Interviewer: A binder at this site has to cover exposed hydrophobic side chains and strand backbone while accommodating nearby acidic residues. The target is a bacterial TfoX N-terminal domain-containing protein, and the binder is a 92-residue minibinder.

The target's sequence is: MPNIEAVWARIQEHESEEFHQIRGKAFHYGMFGGSIALSTTNQQIAKSDFEKALERVPLRNTVPVQDLRGPSYIYAILMDKRIRQNDW

The starting binder's is: QIVVEDITFEIKSVDKKEVTVRIRNEEVDVDVRAKNDEKNDESEAKFKIGDVYYAVAVYFDALDPNILRIAVFKSKSEDGGWIYIQTLKIKI

This is the structural model for those sequences.
């Protein structure tokens, strides 16, 4: 199980690429300080939100992360093959 | 040389350790310096064009130091709520 630093590096590597929410809606993100900013909303999601979500992977849906900021985006990113890389 | 949201980005100088990018339009003319080390807080610029705030981050690609990344964000507020626009990837 990779730590948050390894996972954050994967998230950084794939910035600007197209991702899809669970229902299929497309979005992109970019790295902004210790967070990501999203193309479809002005919400920003911190590295610490991803760290908390990593304790709960694999995610069946967005419900296990509804207490975190941007749960639909956290789900879409962490469960994407480019980020997950078969580690969860 | 490259335009995003009517903002022109120009590579002014390239060094093994540092790149300077000029960011320009009719209301703004600033330079941003990116250093190829792990510490450089001067690699970001924030400015306003009309009623829109922009933030631009310039940094070297983590895997290929010959690629420069310029990420562009905008907001209605100086303090946050940033929307991601685009990341330019430029071979240097």
């Amino acid at each position: 199980m990779p730590n948050i630093e390894a996972v954050w590096a994967r998230i950084q590597e794939h910035e600007s690429e197209e991702f899809h929410q669970i229902r299929g809606k497309a979005f992109h993100y970019g790295m902004f300080g210790g967070s990501i900013a999203l193309s479809t909303t002005n919400q920003q999601i911190a590295k610490s939100d991803f760290e908390k979500a990593l304790e709960r992977v694999p995610l069946r849906n967005t419900v296990p992360v509804q207490d975190l900021r941007g749960p639909s985006y956290i789900y879409a990113i962490l469960m994407d093959k480019r980020i997950r890389q078969n580690d969860w | 040389q490259i335009v995003v949201e009517d903002i022109t980005f120009e590579i002014k100088s390239v060094d093994k350790k540092e790149v300077t990018v000029r960011i320009r339009n009719e209301e703004v003319d600033v330079d941003v310096r990116a250093k190829n080390d792990e510490k450089n807080d001067e690699s970001e610029a924030k400015f306003k064009i009309g009623d829109v705030y922009y933030a631009v981050a310039v940094y070297f690609d983590a895997l290929d130091p010959n690629i420069l990344r310029i990420a562009v964000f905008k907001s209605k507020s100086e303090d946050g709520g940033w929307i991601y626009i685009q990341t330019l990837k430029i071979k240097i």

How do they meet?

Designer: Every structure and binding change here is a computational prediction, not an observation. The binder's Ala55, Phe73 and Trp82 surround the target's Phe32. Binder Tyr84 forms a backbone hydrogen bond with target Leu38, while binder Tyr59 and Arg69 engage target Glu15.

Interviewer: What does R69E/F73L/Y84N/K89D do?

Designer: Predicted affinity is far lower, and no reliable pose emerges, so the start remains the running best. The swaps fall on strands 7 and 8. Arg69 and Lys89 become acids near the target's Glu15, which probably causes repulsion, while Phe73 and Tyr84 lose rings that covered the target's strands. Their effects can't be separated.

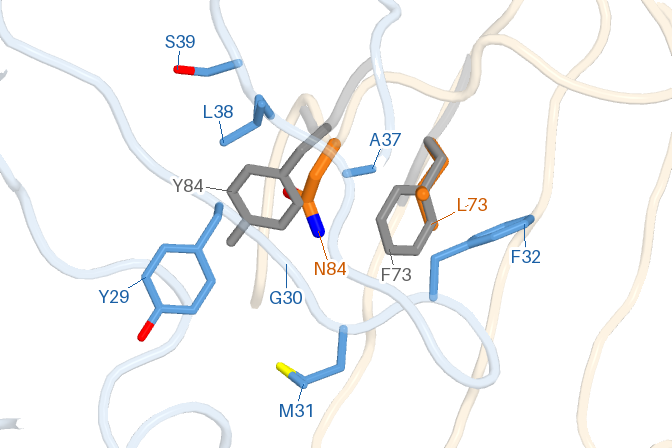
Y84N and F73L, laid onto the earlier pose near target Tyr29, Phe32 and Leu38, with old side chains gray, new ones orange and target residues blue. Dashes in these pictures mark polar contacts in a single prediction; some don't hold up in repeat predictions, and the text doesn't count them.

Interviewer: And E44A/A55S/F73Y/I83Y?

Designer: Again predicted affinity is much lower, with no dependable pose. Binder strand positions 44, 55 and 73 all border the target's Phe32, and Ile83 lay against its Ser39 and Asn42. Hydroxyls at 55 and 73 may be costly to bury beside that ring, but this is only an inference.

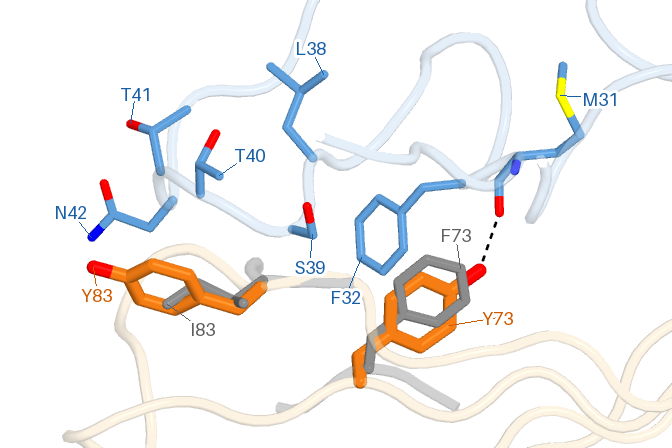
F73Y and I83Y with target Phe32, Ser39 and Asn42.

Interviewer: What about V52K/T87S?

Designer: Predicted affinity is higher, making this the running best. On strand 8, Thr87 only grazed the target's Glu15 and Ser16, whereas Ser87 hydrogen-bonds to Glu15. Perhaps the unbranched side chain orients its hydroxyl more freely. Binder Glu44 and Tyr59 also gain packing. Position 52, on strand 6, has no lasting target contact with either residue, though it could contribute indirectly.

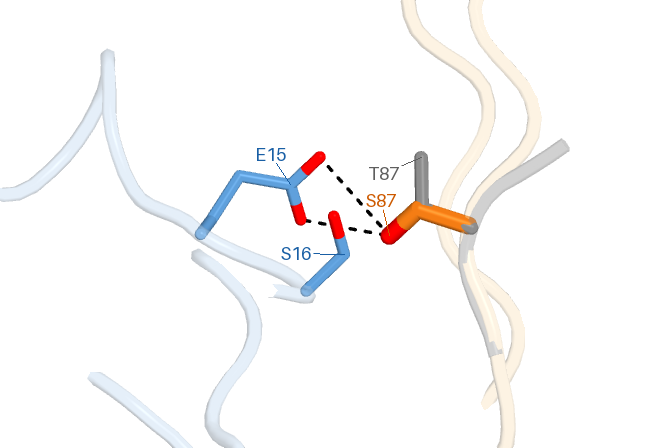
T87S with target Glu15 and Ser16.

Interviewer: How does D37E/D61N/A62V/L63K fare on top of that?

Designer: It gives higher predicted affinity and becomes the running best. All are loop swaps. Asp61 held a negative charge near the target's Glu13, and neutral Asn61 hydrogen-bonds to it instead. Val62 rests against target Gln12, which alanine hardly reached. Lys63 keeps leucine's contact with Glu13, and position 37 stays off the interface. Relieved repulsion and better packing plausibly both help.

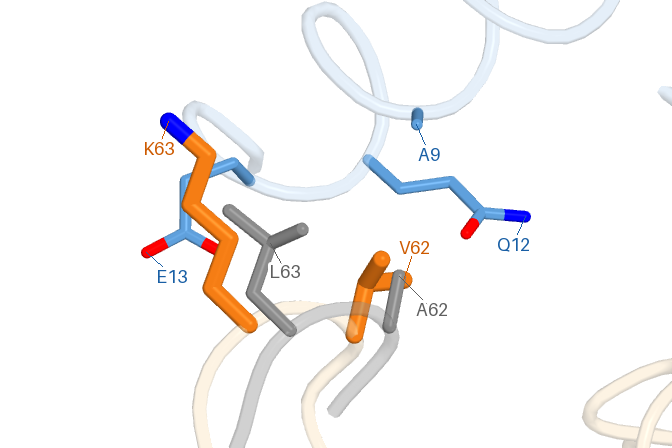
A62V and L63K with target Ala9, Gln12 and Glu13.

Interviewer: What happens with Y59R/Y84H?

Designer: Predicted affinity moves higher, and both swaps carry forward. On strand 6, Tyr59 lay against the target's Met31, while Arg59 forms a salt bridge with its Glu15 and a hydrogen bond to its Gln12 backbone. Binder Arg69 leaves Glu15 and settles against Glu13. His84 keeps the backbone bond to target Leu38 and much of tyrosine's packing, adding hydrogen bonds to target His28 and the Tyr29 backbone. Either swap could account for the gain.

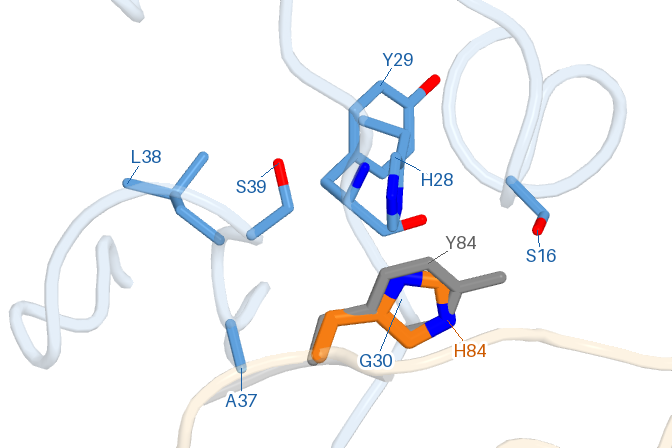
Y84H with target Ser16, His28, Tyr29 and Leu38.

Interviewer: And N40Q/I83V?

Designer: Predicted affinity is about the same, so the running best stands. Loop residue Asn40 only brushed the target's Gln12, and glutamine makes no lasting contact. Val83 meets target Ser39 and Asn42 as isoleucine did, so the extra carbon seems dispensable.

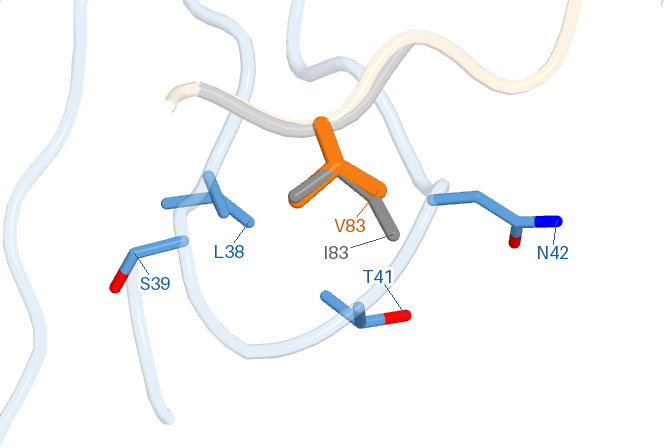
I83V with target Ser39 and Asn42.

Interviewer: What comes of R59M/N61I/F73L/I83V?

Designer: Lower predicted affinity, and the variant is set aside. Met59 gives up arginine's bonds to the target's Gln12 and Glu15, and Ile61 loses a by now faint contact with its Glu13. Leu73 still meets target Phe32 but no longer covers Gly30 and Ala37, a surface that may suit a broad, flat ring. Val83 keeps its contacts and was tolerated before, so suspicion falls on the others.

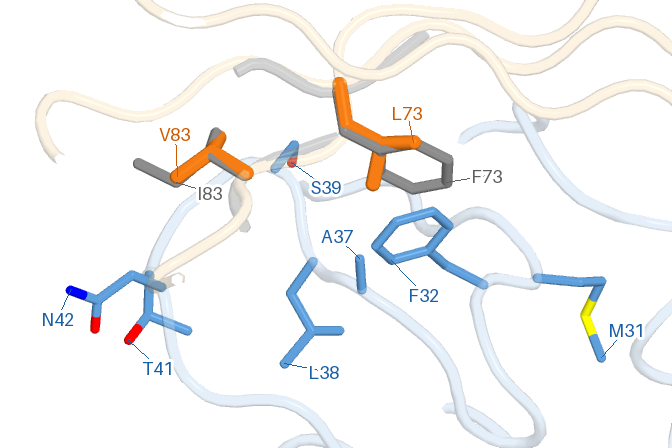
I83V and F73L with target Phe32, Ala37, Ser39 and Asn42.

Interviewer: How about N40K/A57F?

Designer: Predicted affinity is essentially unchanged, and neither swap is kept. Lys40 finds no steady partner. On strand 6, Phe57 lies against the target's Phe32, which alanine only skimmed, but binder Ala55 loses its own contact with that ring. It looks like an even trade.

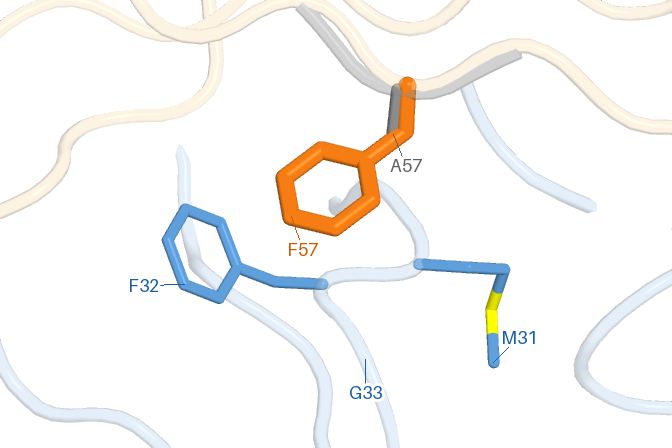
A57F with target Met31, Phe32 and Gly33.

Interviewer: What does A55F/R59H/A71K/W82H bring?

Designer: Predicted affinity ends up far lower than for the running best. Phe55 still touches the target's Phe32, but His59 loses arginine's bonds, and loop residue His82 keeps Phe32 while losing tryptophan's reach to target Gln44. On strand 7, Lys71 bonds to the target's Met31 backbone, where alanine made little contact. Binder Glu42 also loses its bond to the target's Gly33 backbone. Bulk at 55 and 71 may disturb the fit.

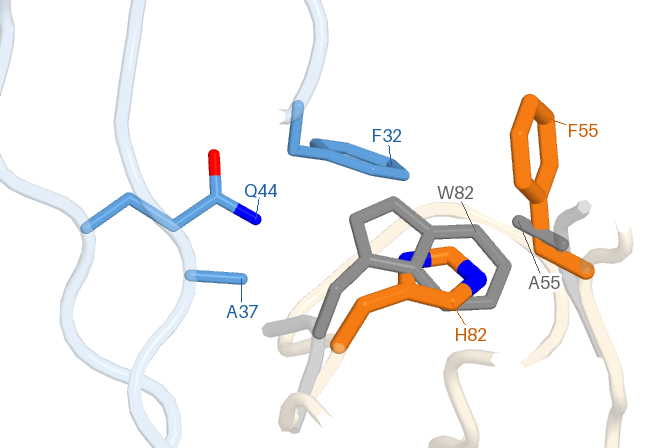
W82H and A55F with target Phe32, Ala37 and Gln44.

Interviewer: And V62I/A71L?

Designer: Much lower predicted affinity, so it is dropped. Ile62 meets the target's Gln12 just as valine did. Leu71 adds contact with target Glu15 and Gly30, yet binder Glu42, Arg59 and Ser87 all lose hydrogen bonds. A large side chain at 71 may wedge the surfaces apart, although this variant doesn't isolate it.

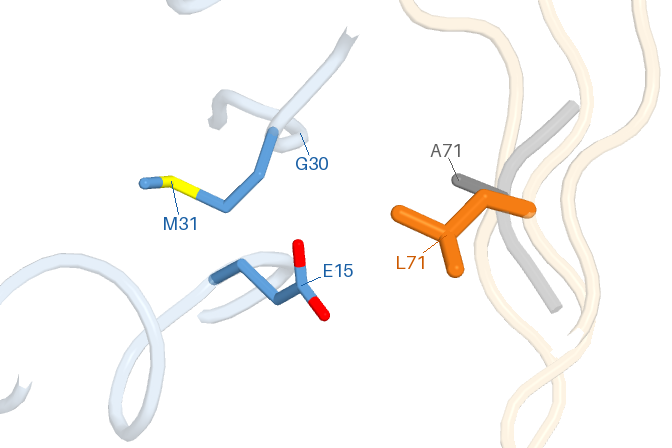
A71L with target Glu15, Gly30 and Met31.

Interviewer: What about E44H/H84G?

Designer: Here predicted affinity is lower, and the running best holds. On strand 5, His44 lies against the target's Phe32 as glutamate did. Gly84 retains the backbone bond to target Leu38, but the ring's packing and hydrogen bonds vanish. That seems the likelier cost, especially as glycine also tends to destabilize strands.

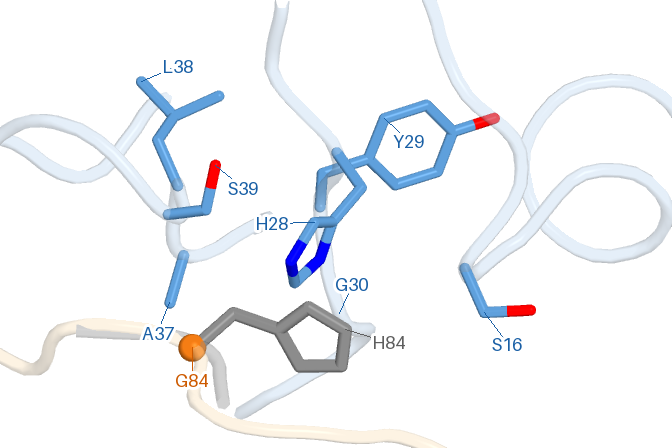
H84G with target His28, Tyr29 and Leu38.

Interviewer: How does N40Y/I83Y compare?

Designer: Predicted affinity is roughly level, so nothing carries forward. Tyr40 reaches well beyond asparagine, touching the target's Trp8, Gln12 and Lys47 and hydrogen-bonding to that lysine. Tyr83 keeps target Asn42 and exchanges Ser39 for Thr40 and Thr41. The contacts don't explain why this brings no gain.

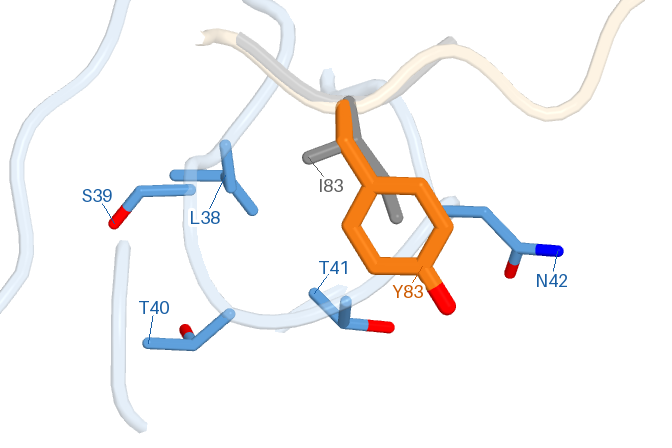
I83Y with target Ser39, Thr40, Thr41 and Asn42.

Interviewer: What is the result of R59F/R69P/A71S/I83P?

Designer: Predicted affinity is far lower, with no trustworthy pose, and the variant is discarded. It removes the arginines that paired with the target's Glu13 and Glu15, and puts prolines in strands 7 and 8. Proline lacks the backbone NH used in sheet pairing, so the fold itself may suffer. Any effect of Ser71 is hidden.

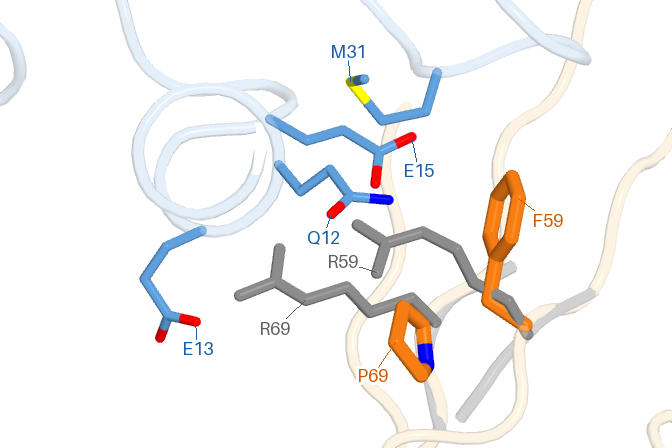
R59F and R69P, laid onto the earlier pose near target Gln12, Glu13 and Glu15.

Interviewer: And R59P/I83V?

Designer: This also has much lower predicted affinity and isn't kept. Val83 preserves its contacts, pointing to Pro59, which loses arginine's bonds to the target's Gln12 and Glu15. Binder Arg69 shifts toward Glu15, and binder Glu42 releases the target's Gly33 backbone. A distorted strand 6 could explain such scattered changes.

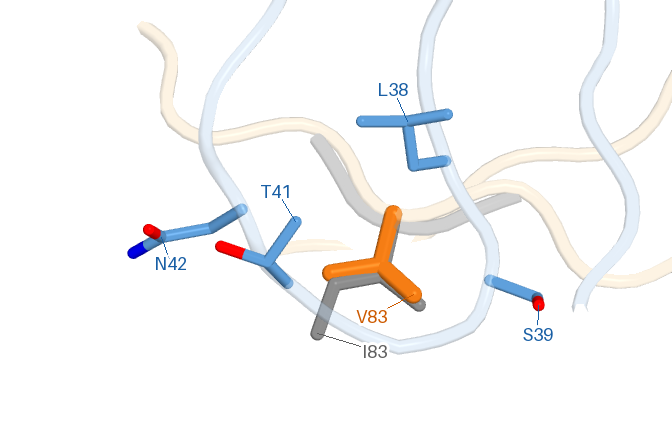
I83V with target Leu38, Ser39 and Asn42.

Interviewer: What happens with R59M/I85V?

Designer: Predicted affinity stays about where it was, as does the running best. Met59 only grazes the target's Gln12, but binder Arg69 moves from Glu13 to take over the Glu15 salt bridge, apparently compensating. Strand 8 position 85 skims target His28 with either residue. So Arg59 seems replaceable, which suggests that proline's cost involved the backbone and that the earlier Met59 variant suffered from its other swaps.

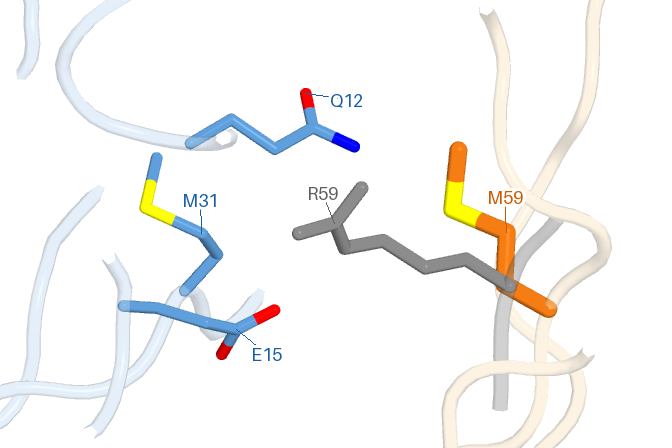
R59M with target Gln12, Glu15 and Met31.

Interviewer: What about R69S/S87F?

Designer: Far lower predicted affinity rules it out. Ser69 loses arginine's salt bridge and backbone bond with the target's Glu13, though binder Lys63 picks up a salt bridge there. Phe87 lies against target Glu15 and Ser16 without serine's hydrogen bonds, and binder Arg59 and His84 lose bonds to the target's backbone. The ring may be crowding a polar spot, but either swap could be responsible.

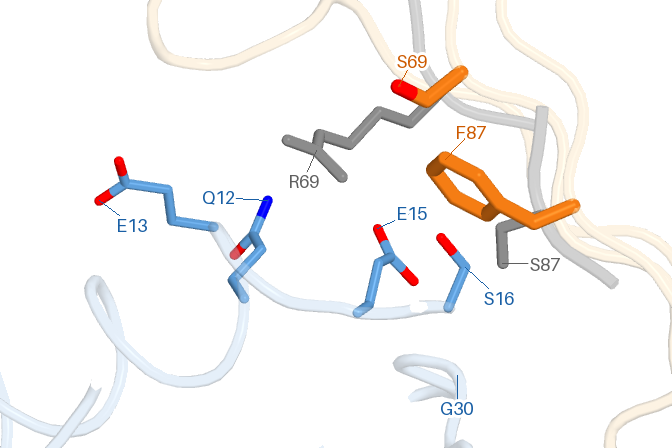
S87F and R69S with target Glu13, Glu15 and Ser16.

Interviewer: And A55P/R69G?

Designer: Predicted affinity is far lower, and the complex can't be placed with confidence. Ala55 sat against the target's Phe32, and Arg69 gripped its Glu13. Proline and glycine are both poor strand formers, so damage to the sheet may compound the lost charge.

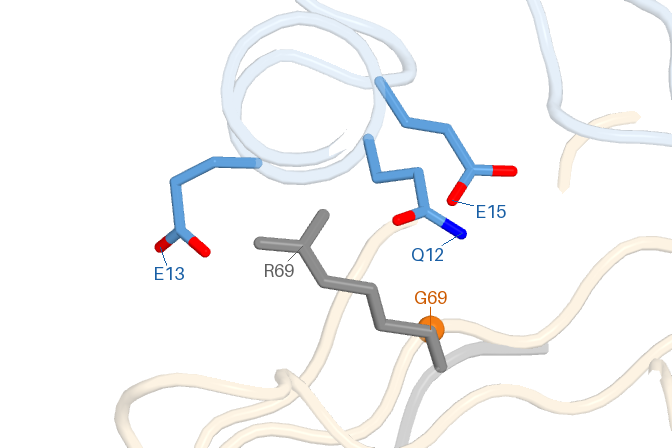
R69G, laid onto the earlier pose near target Gln12, Glu13 and Glu15.

Interviewer: Which design comes out best overall?

Designer: The one combining V52K/T87S, D37E/D61N/A62V/L63K and Y59R/Y84H. Its predicted affinity is far higher than the start's, and its interface is modelled confidently.

Its sequence is: QIVVEDITFEIKSVDKKEVTVRIRNEEVDVDVRAKNEEKNDESEAKFKIGDKYYAVAVRFNVKDPNILRIAVFKSKSEDGGWIHIQSLKIKI

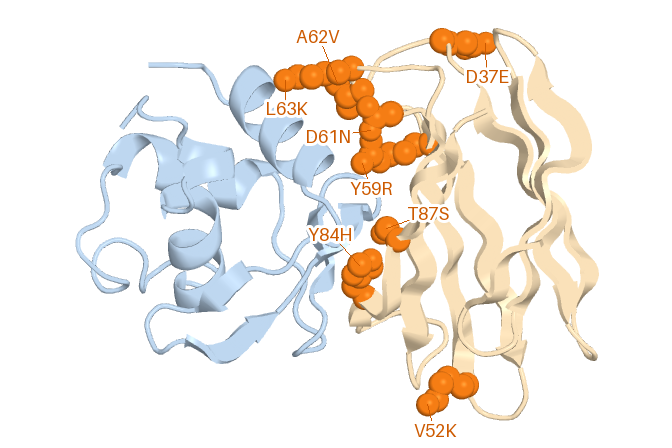
The final complex, with the target pale blue, the binder pale orange and side chains that differ from the start as orange spheres.

Interviewer: So what does this target want from a binder?

Designer: At the target's Glu13 and Glu15, the predictions favor positive charge and hydrogen-bond donors: binder Arg69, the more replaceable Arg59, and a small Ser87. In the adjoining binder loop, they favor neutral Asn61 and a compact Val62 against target Gln12.

Around the target's Phe32, they favor binder Phe73 and Trp82, with small alanines at 55 and 71. Binder position 84 appears to need a ring, with histidine offering side-chain hydrogen bonds alongside the backbone pairing to target Leu38. Binder positions 40 and 83 tolerate several side chains.

The predictions argue against acids near the target's glutamates, bulk at binder positions 55, 71 and 87, and proline or glycine in the contacting strands. Since the swaps came in groups, these preferences for individual positions remain inferences.